# Mutations in a nanobody against an Arachnia peptidoglycan binding domain

The target is a peptidoglycan binding domain from Arachnia.

Target sequence: MTIERPGISRRSLLTTTAVGVPAMGLLGAANLFGAATANAVPPVTIDGYWGPQTTTAFQWLFGTVQDGVVSSQLASQSAPNTGLAGGWEWVADANAEGSAVIRAIQENLRIPVDGLIGPTTINAIQAHESQPQTGVLKAGSQTIKIVQQMLSYGRF

Starting nanobody, numbered sequentially rather than by an antibody scheme: QLQLVESGGGLVQPGGSLRLSCAASGFDILKNRNAWVRQPHGKGLEYIATILGRIGRTWYSDSVKGRFTISRDNAKNTLYLQMNSLKPEDTAMYYCAKTEYYEGPSKIEYYKGQGTQVTVSS

Computed backbone of the complex, before any changes:
Amino acid sequence: MTIERPGISRRSLLTTTAVGVPAMGLLGAANLFGAATANAVPPVTIDGYWGPQTTTAFQWLFGTVQDGVVSSQLASQSAPNTGLAGGWEWVADANAEGSAVIRAIQENLRIPVDGLIGPTTINAIQAHESQPQTGVLKAGSQTIKIVQQMLSYGRF
Amino acid sequence: QLQLVESGGGLVQPGGSLRLSCAASGFDILKNRNAWVRQPHGKGLEYIATILGRIGRTWYSDSVKGRFTISRDNAKNTLYLQMNSLKPEDTAMYYCAKTEYYEGPSKIEYYKGQGTQVTVSS
């Protein structure tokens, strides 16, 4: 059965936390991130490290909460994946429940949606970027650099 | 604050077509995961189509794949469902929805409108 049954639970929508009204001391140009750039791609550094900027760009692209955090991930996945930088919440594997941004990535890649970074999801990201499927994302990863480049164009 | 208003339903013969619209306010369709769901009389809700955030990736249930098309007009902040080759089993109340994955346990939270009735009958 491909039909998702709704979990009927209403929550207040988290408003975008940074309706940043920047300090007016910076030539007014700082306001461009608040109003004029609401639809602009968030900045992404192409460095091969998946940190808060990369996460925020994914969150922007898929329409999940934009906090730069990948929540509730398996602690056992931290050490093998040295390319996963700041903004990753590692919890004891028995307690990991997954994150919305990983669920959205998995939905987009049409793989099982459990919200957890791991070899299956990493292989799928690697395949999507035409890279060797090693199941791990090492520091300085070419896969991460390609992902960051696509995200900087508002794509994935 | 959040408001979703569905329209475009009606009575149609089998094999016919309808286009449903959903005007959204209080949020941007483009920035969110949106869906069409339906509820046949006396039955539960059925997800039939989704469109995912700015990337625009779509999903369709097997019951409608190939016959229905989800789309949106971001300038009008409006979600659409084009329904072709309609069958009597498509008779239902149709809702558009803003949907979200939870942080933590796998759930889908949603807000929906009041719905628009589609009746496929000779």

All structures are computed, and every effect on binding is a judgement drawn from the predicted interface, not a measurement.

## 1. G53N + E103D

G53N + E103D comes out far behind the starting design in the prediction. Originally, G53 in the binder's CDR2 loop grazes target L61, F62 and G63. E103 in CDR3 hydrogen bonds to target S71 and the backbone of A100, against which it also rests. The candidate cannot be placed reliably. Asparagine may crowd a spot suited to glycine, but the two effects are not separated.

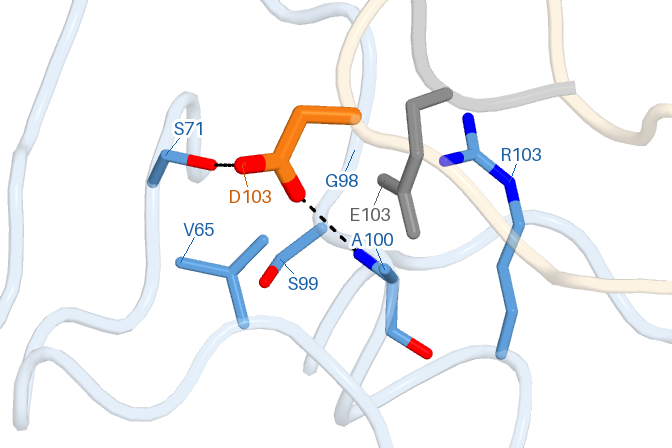
E103D near target S71, A100 and R103, with the old side chain gray, the new one orange and target residues blue. These views use one predicted model apiece and draw its polar contacts as dashes; the text goes by what most predictions agree on, which may be fewer bonds.

## 2. I108V + E109S

By the model, I108V + E109S is far less likely to bind, so the starting sequence remains the working design. Both mutations shorten CDR3 side chains: I108 brushes target G7, and E109 lies against target R11. Losing an acid beside that arginine might matter, but the new complex is too uncertain to tell.

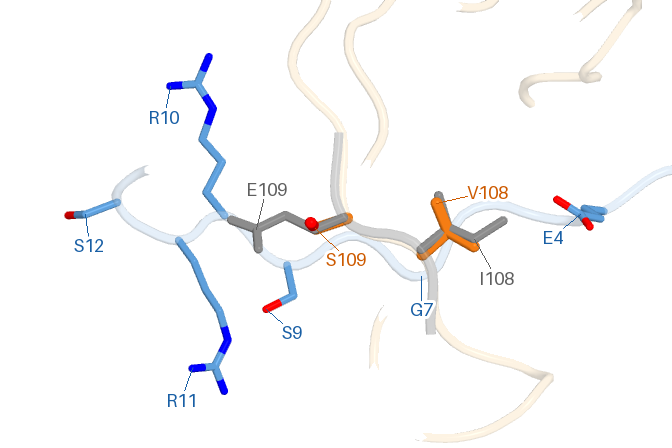
I108V + E109S laid onto the earlier pose, near target G7 and R11.

## 3. R57T + Y102T

R57T + Y102T comes out ahead in the prediction and becomes the working design. In CDR2, R57 bonds to the backbone of target N108 but also presses against target R110, bringing two positive charges together. The small, neutral T57 still touches and hydrogen bonds to N108, which plausibly preserves the contact while relieving repulsion.

Binder position 102 bonds to target R103 through its backbone, an interaction that survives the loss of the ring. The pose also shifts, bringing binder K107 against R103. Neither mutation can be credited alone.

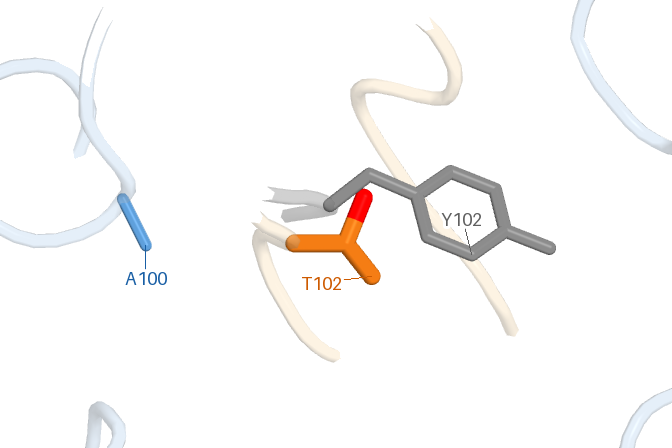
Y102T near target A100, with the old binder laid onto the new pose.

## 4. Y101I + Y110I

The prediction puts Y101I + Y110I far behind the working design. Y101 in CDR3 lies across target A100, R103, A104, E107 and V113, a mostly helical surface, and hydrogen bonds to E107. Isoleucine reaches only A100 and R103, and the binder adopts a different pose. Binder position 110 goes from no consistent contact to grazing target S12. The likelier cause is therefore the loss of the broad ring and hydroxyl at 101.

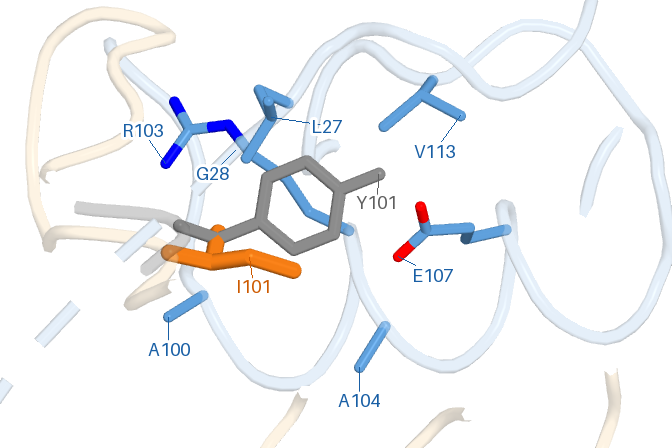
Y101I among target A100, R103, A104, E107 and V113.

## 5. K31F + P105S

With K31F + P105S, the nanobody is less likely to bind, by the model. K31 in CDR1 skims target A38, N39 and G63, whereas phenylalanine settles against A38. In CDR3, P105 rests on target E97, while serine instead makes a backbone hydrogen bond to target R103.

As the pose shifts, binder G104 gains a backbone bond to target G98 and binder K107 leaves R103. The new contacts bring no net benefit, perhaps because removing proline loosens the loop.

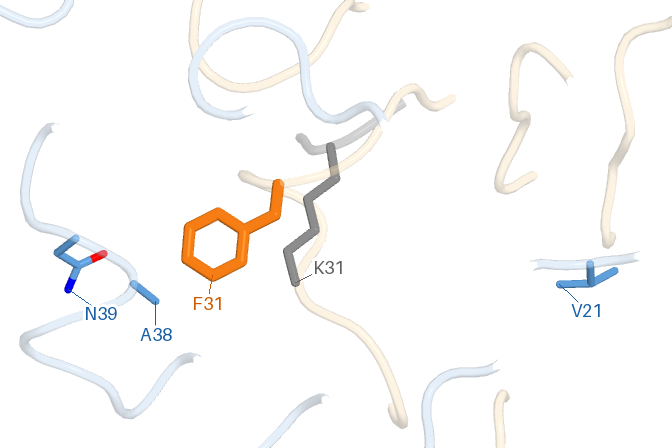
K31F beside target V21, A38 and N39.

## 6. R33F + E109Y

R33F + E109Y falls far behind in the prediction. R33, at the end of CDR1, forms a salt bridge with target E107 that phenylalanine cannot make, while binder E109 has no regular partner in the working design. The model finds no convincing arrangement for this candidate, so the missing charge at 33 is a reasonable but unproven explanation.

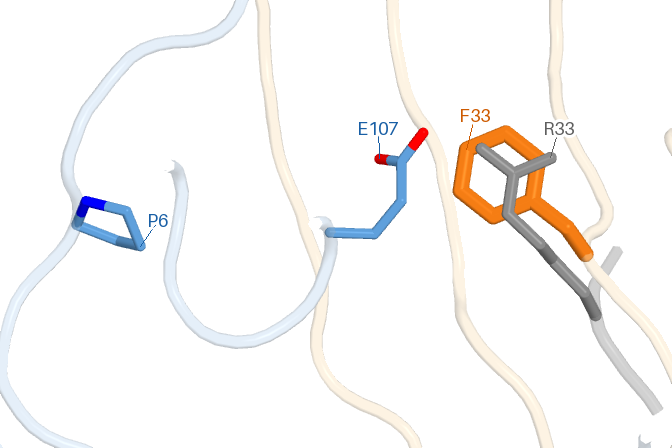
R33F with target P6 and E107.

## 7. R33A + I55V

The model rates R33A + I55V far less likely to bind. Alanine also removes the charge that pairs with target E107. In CDR2, valine trims I55, which sits against target L61 and F62 and shares a backbone hydrogen bond with L61. No dependable pose emerges. A second setback involving binder R33 points to the salt bridge, although reduced hydrophobic contact may contribute.

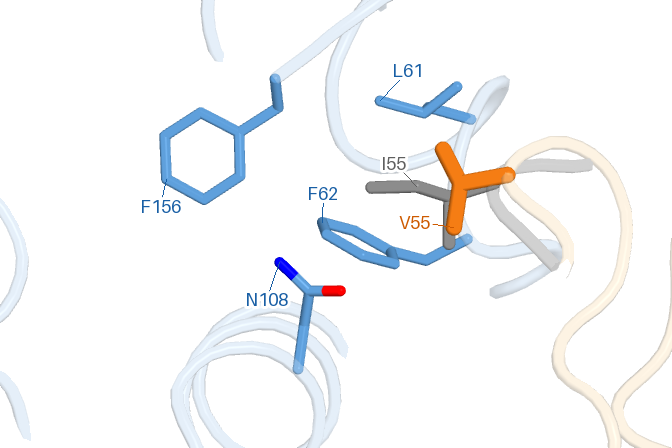
I55V laid onto the earlier pose, near target L61, F62, N108 and F156.

## 8. E103D + K107G

E103D + K107G moves ahead in the prediction, and both mutations join R57T + Y102T in the working design. Aspartate keeps the hydrogen bonds to target S71 and the A100 backbone, though it no longer rests against A100. Glycine removes the binder lysine that lay against target R103, leaving only a glancing contact in a shifted pose.

Taking a positive charge away from that arginine may help, as may a shorter, less mobile acid. Since D103 is tolerated here, G53N becomes the likelier culprit in the first candidate, although the backgrounds differ.

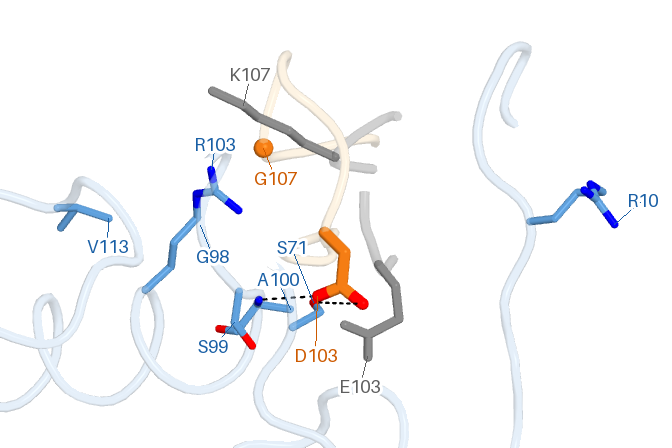
E103D + K107G near target S71, A100 and R103.

## 9. T102N + Y111W

Against the updated working design, T102N + Y111W comes out behind in the prediction. Asparagine retains the backbone bond to target R103, and neither aromatic residue at binder position 111 holds a lasting contact. The pose shifts, and binder G104 gains a backbone bond to target G98. These contacts do not explain the decline.

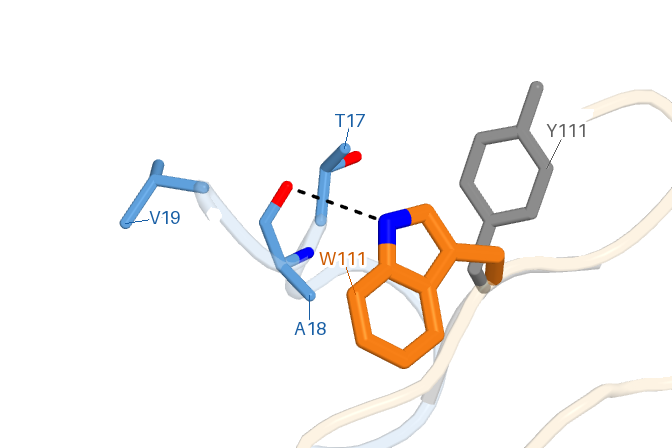
Y111W near target T17, A18 and V19, with the old binder laid onto the new pose.

## 10. L52F + Y111L

L52F + Y111L is far less likely to bind, according to the model. L52 in CDR2 fits against target F62, E107 and N108. Phenylalanine keeps F62 and N108 but trades E107 for A104, while binder L111 picks up target M1.

In the shifted pose, binder R33 gains packing against target E107, but binder T50 loses its hydrogen bond to that glutamate and binder T57 no longer rests on N108. The ring may be too bulky to fit without disturbing its neighbours.

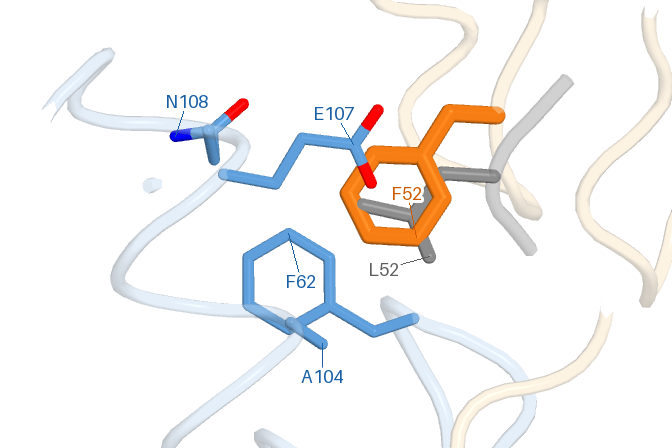
L52F among target F62, A104, E107 and N108.

## 11. D28T + I29V

D28T + I29V finishes about level in the prediction, and the working design stands. Neither CDR1 position engages the target consistently, before or after. The pose shifts, but these side chains appear to contribute little to the interface.

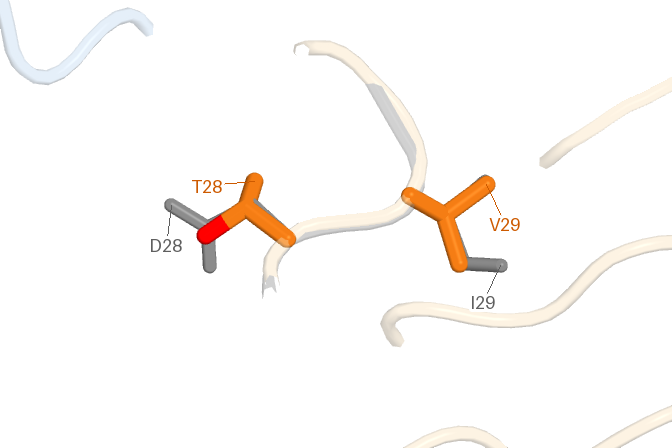
D28T + I29V, with the old binder laid onto the new pose and no target residue close enough to draw.

## 12. D28T + K31V

By the model, D28T + K31V is about as likely to bind as the working design, and it is not retained. T28 just reaches target A35. K31, which by now hydrogen bonds to target N39, gives way to a valine that skims target F62 and G63. Binder T57 also loses its packing against target N108. Both lost contacts seem dispensable in this setting.

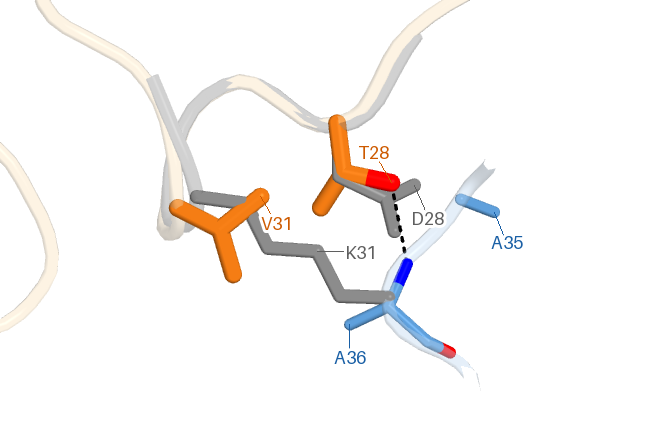
D28T + K31V near target A35 and A36, with the old binder laid onto the new pose.

## 13. R33G + P105S

The prediction leaves R33G + P105S far behind. Serine maintains proline's contact with target E97, but glycine abolishes the salt bridge to target E107, and binder T50 loses its bond to E107 as the pose shifts. Three different replacements of R33 now accompany large setbacks, which argues for the arginine even though none is tested alone.

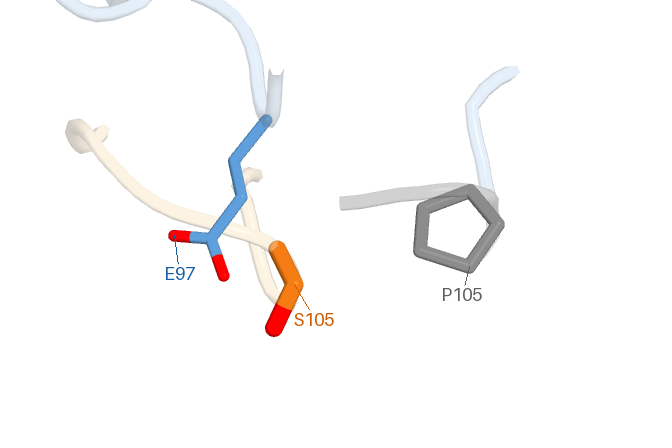
P105S beside target E97, with the old binder laid onto the new pose.

## 14. R54Y + E109D

R54Y + E109D makes binding less likely in the model. At CDR2 position 54, tyrosine preserves the packing against target W60 and L61 and the backbone bond to L61, but loses arginine's hydrogen bond to the W60 backbone. Binder position 109 gives up faint contacts with target I8 and S9, and binder T57 stops packing against target N108. That last loss is tolerated in the preceding candidate, so the W60 bond is the more plausible cause.

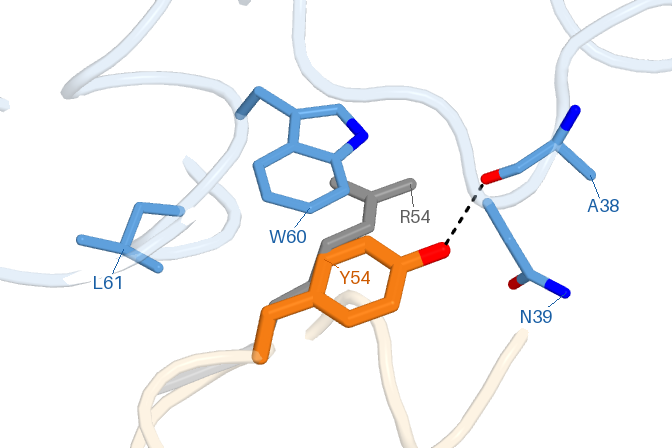
R54Y beside target W60 and L61, with the old binder laid onto the new pose.

## 15. E109N + Y111F

E109N + Y111F leaves the prediction essentially unchanged and is not carried forward. Asparagine drops the light contacts with target I8 and S9, and binder position 111 remains without a stable partner. This end of CDR3 appears tolerant, which further suggests that R54Y drives the previous decline.

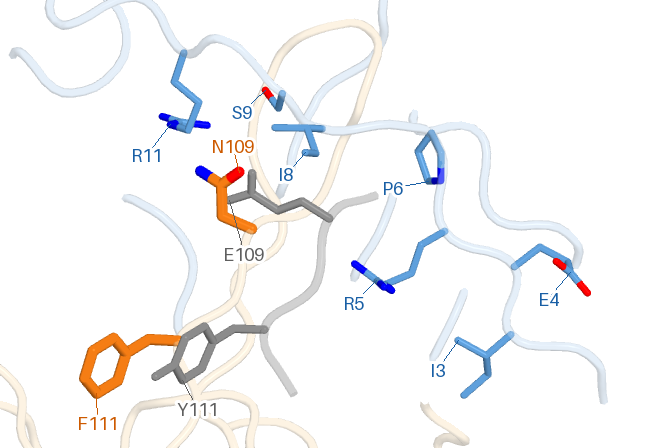
E109N + Y111F near target I8, S9 and R11.

## What the target asks of a binder

The best design carries R57T + Y102T + E103D + K107G. It comes out far ahead of the start in the prediction, with a confidently modelled interface.

Final sequence: QLQLVESGGGLVQPGGSLRLSCAASGFDILKNRNAWVRQPHGKGLEYIATILGRIGTTWYSDSVKGRFTISRDNAKNTLYLQMNSLKPEDTAMYYCAKTEYTDGPSGIEYYKGQGTQVTVSS

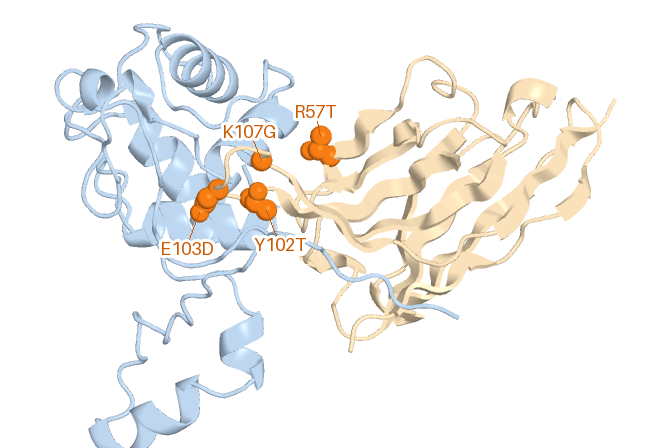
The final complex, with the target pale blue, the binder pale orange and side chains that differ from the start as orange spheres.

The predictions favor a binder that surrounds target E107, with a salt bridge from R33 and hydrogen bonds from T50 and Y101, whose ring covers the adjacent helical surface. They also favor aliphatic L52 and I55 against the hydrophobic patch around target F62, and R54 bonding to the backbone of target W60. In CDR3, a short acid at 103 reaches target S71, T102 bonds through its backbone to target R103, and P105 rests on target E97.

Near target R110 and R103, small neutral residues at binder positions 57 and 107 are preferred to positive ones. The mutations to avoid appear to be replacing R33 or Y101 and enlarging L52 or G53, whereas binder positions 28, 29, 109 and 111 accept some modest changes. Because every candidate pairs two mutations, these preferences for single positions remain inferences.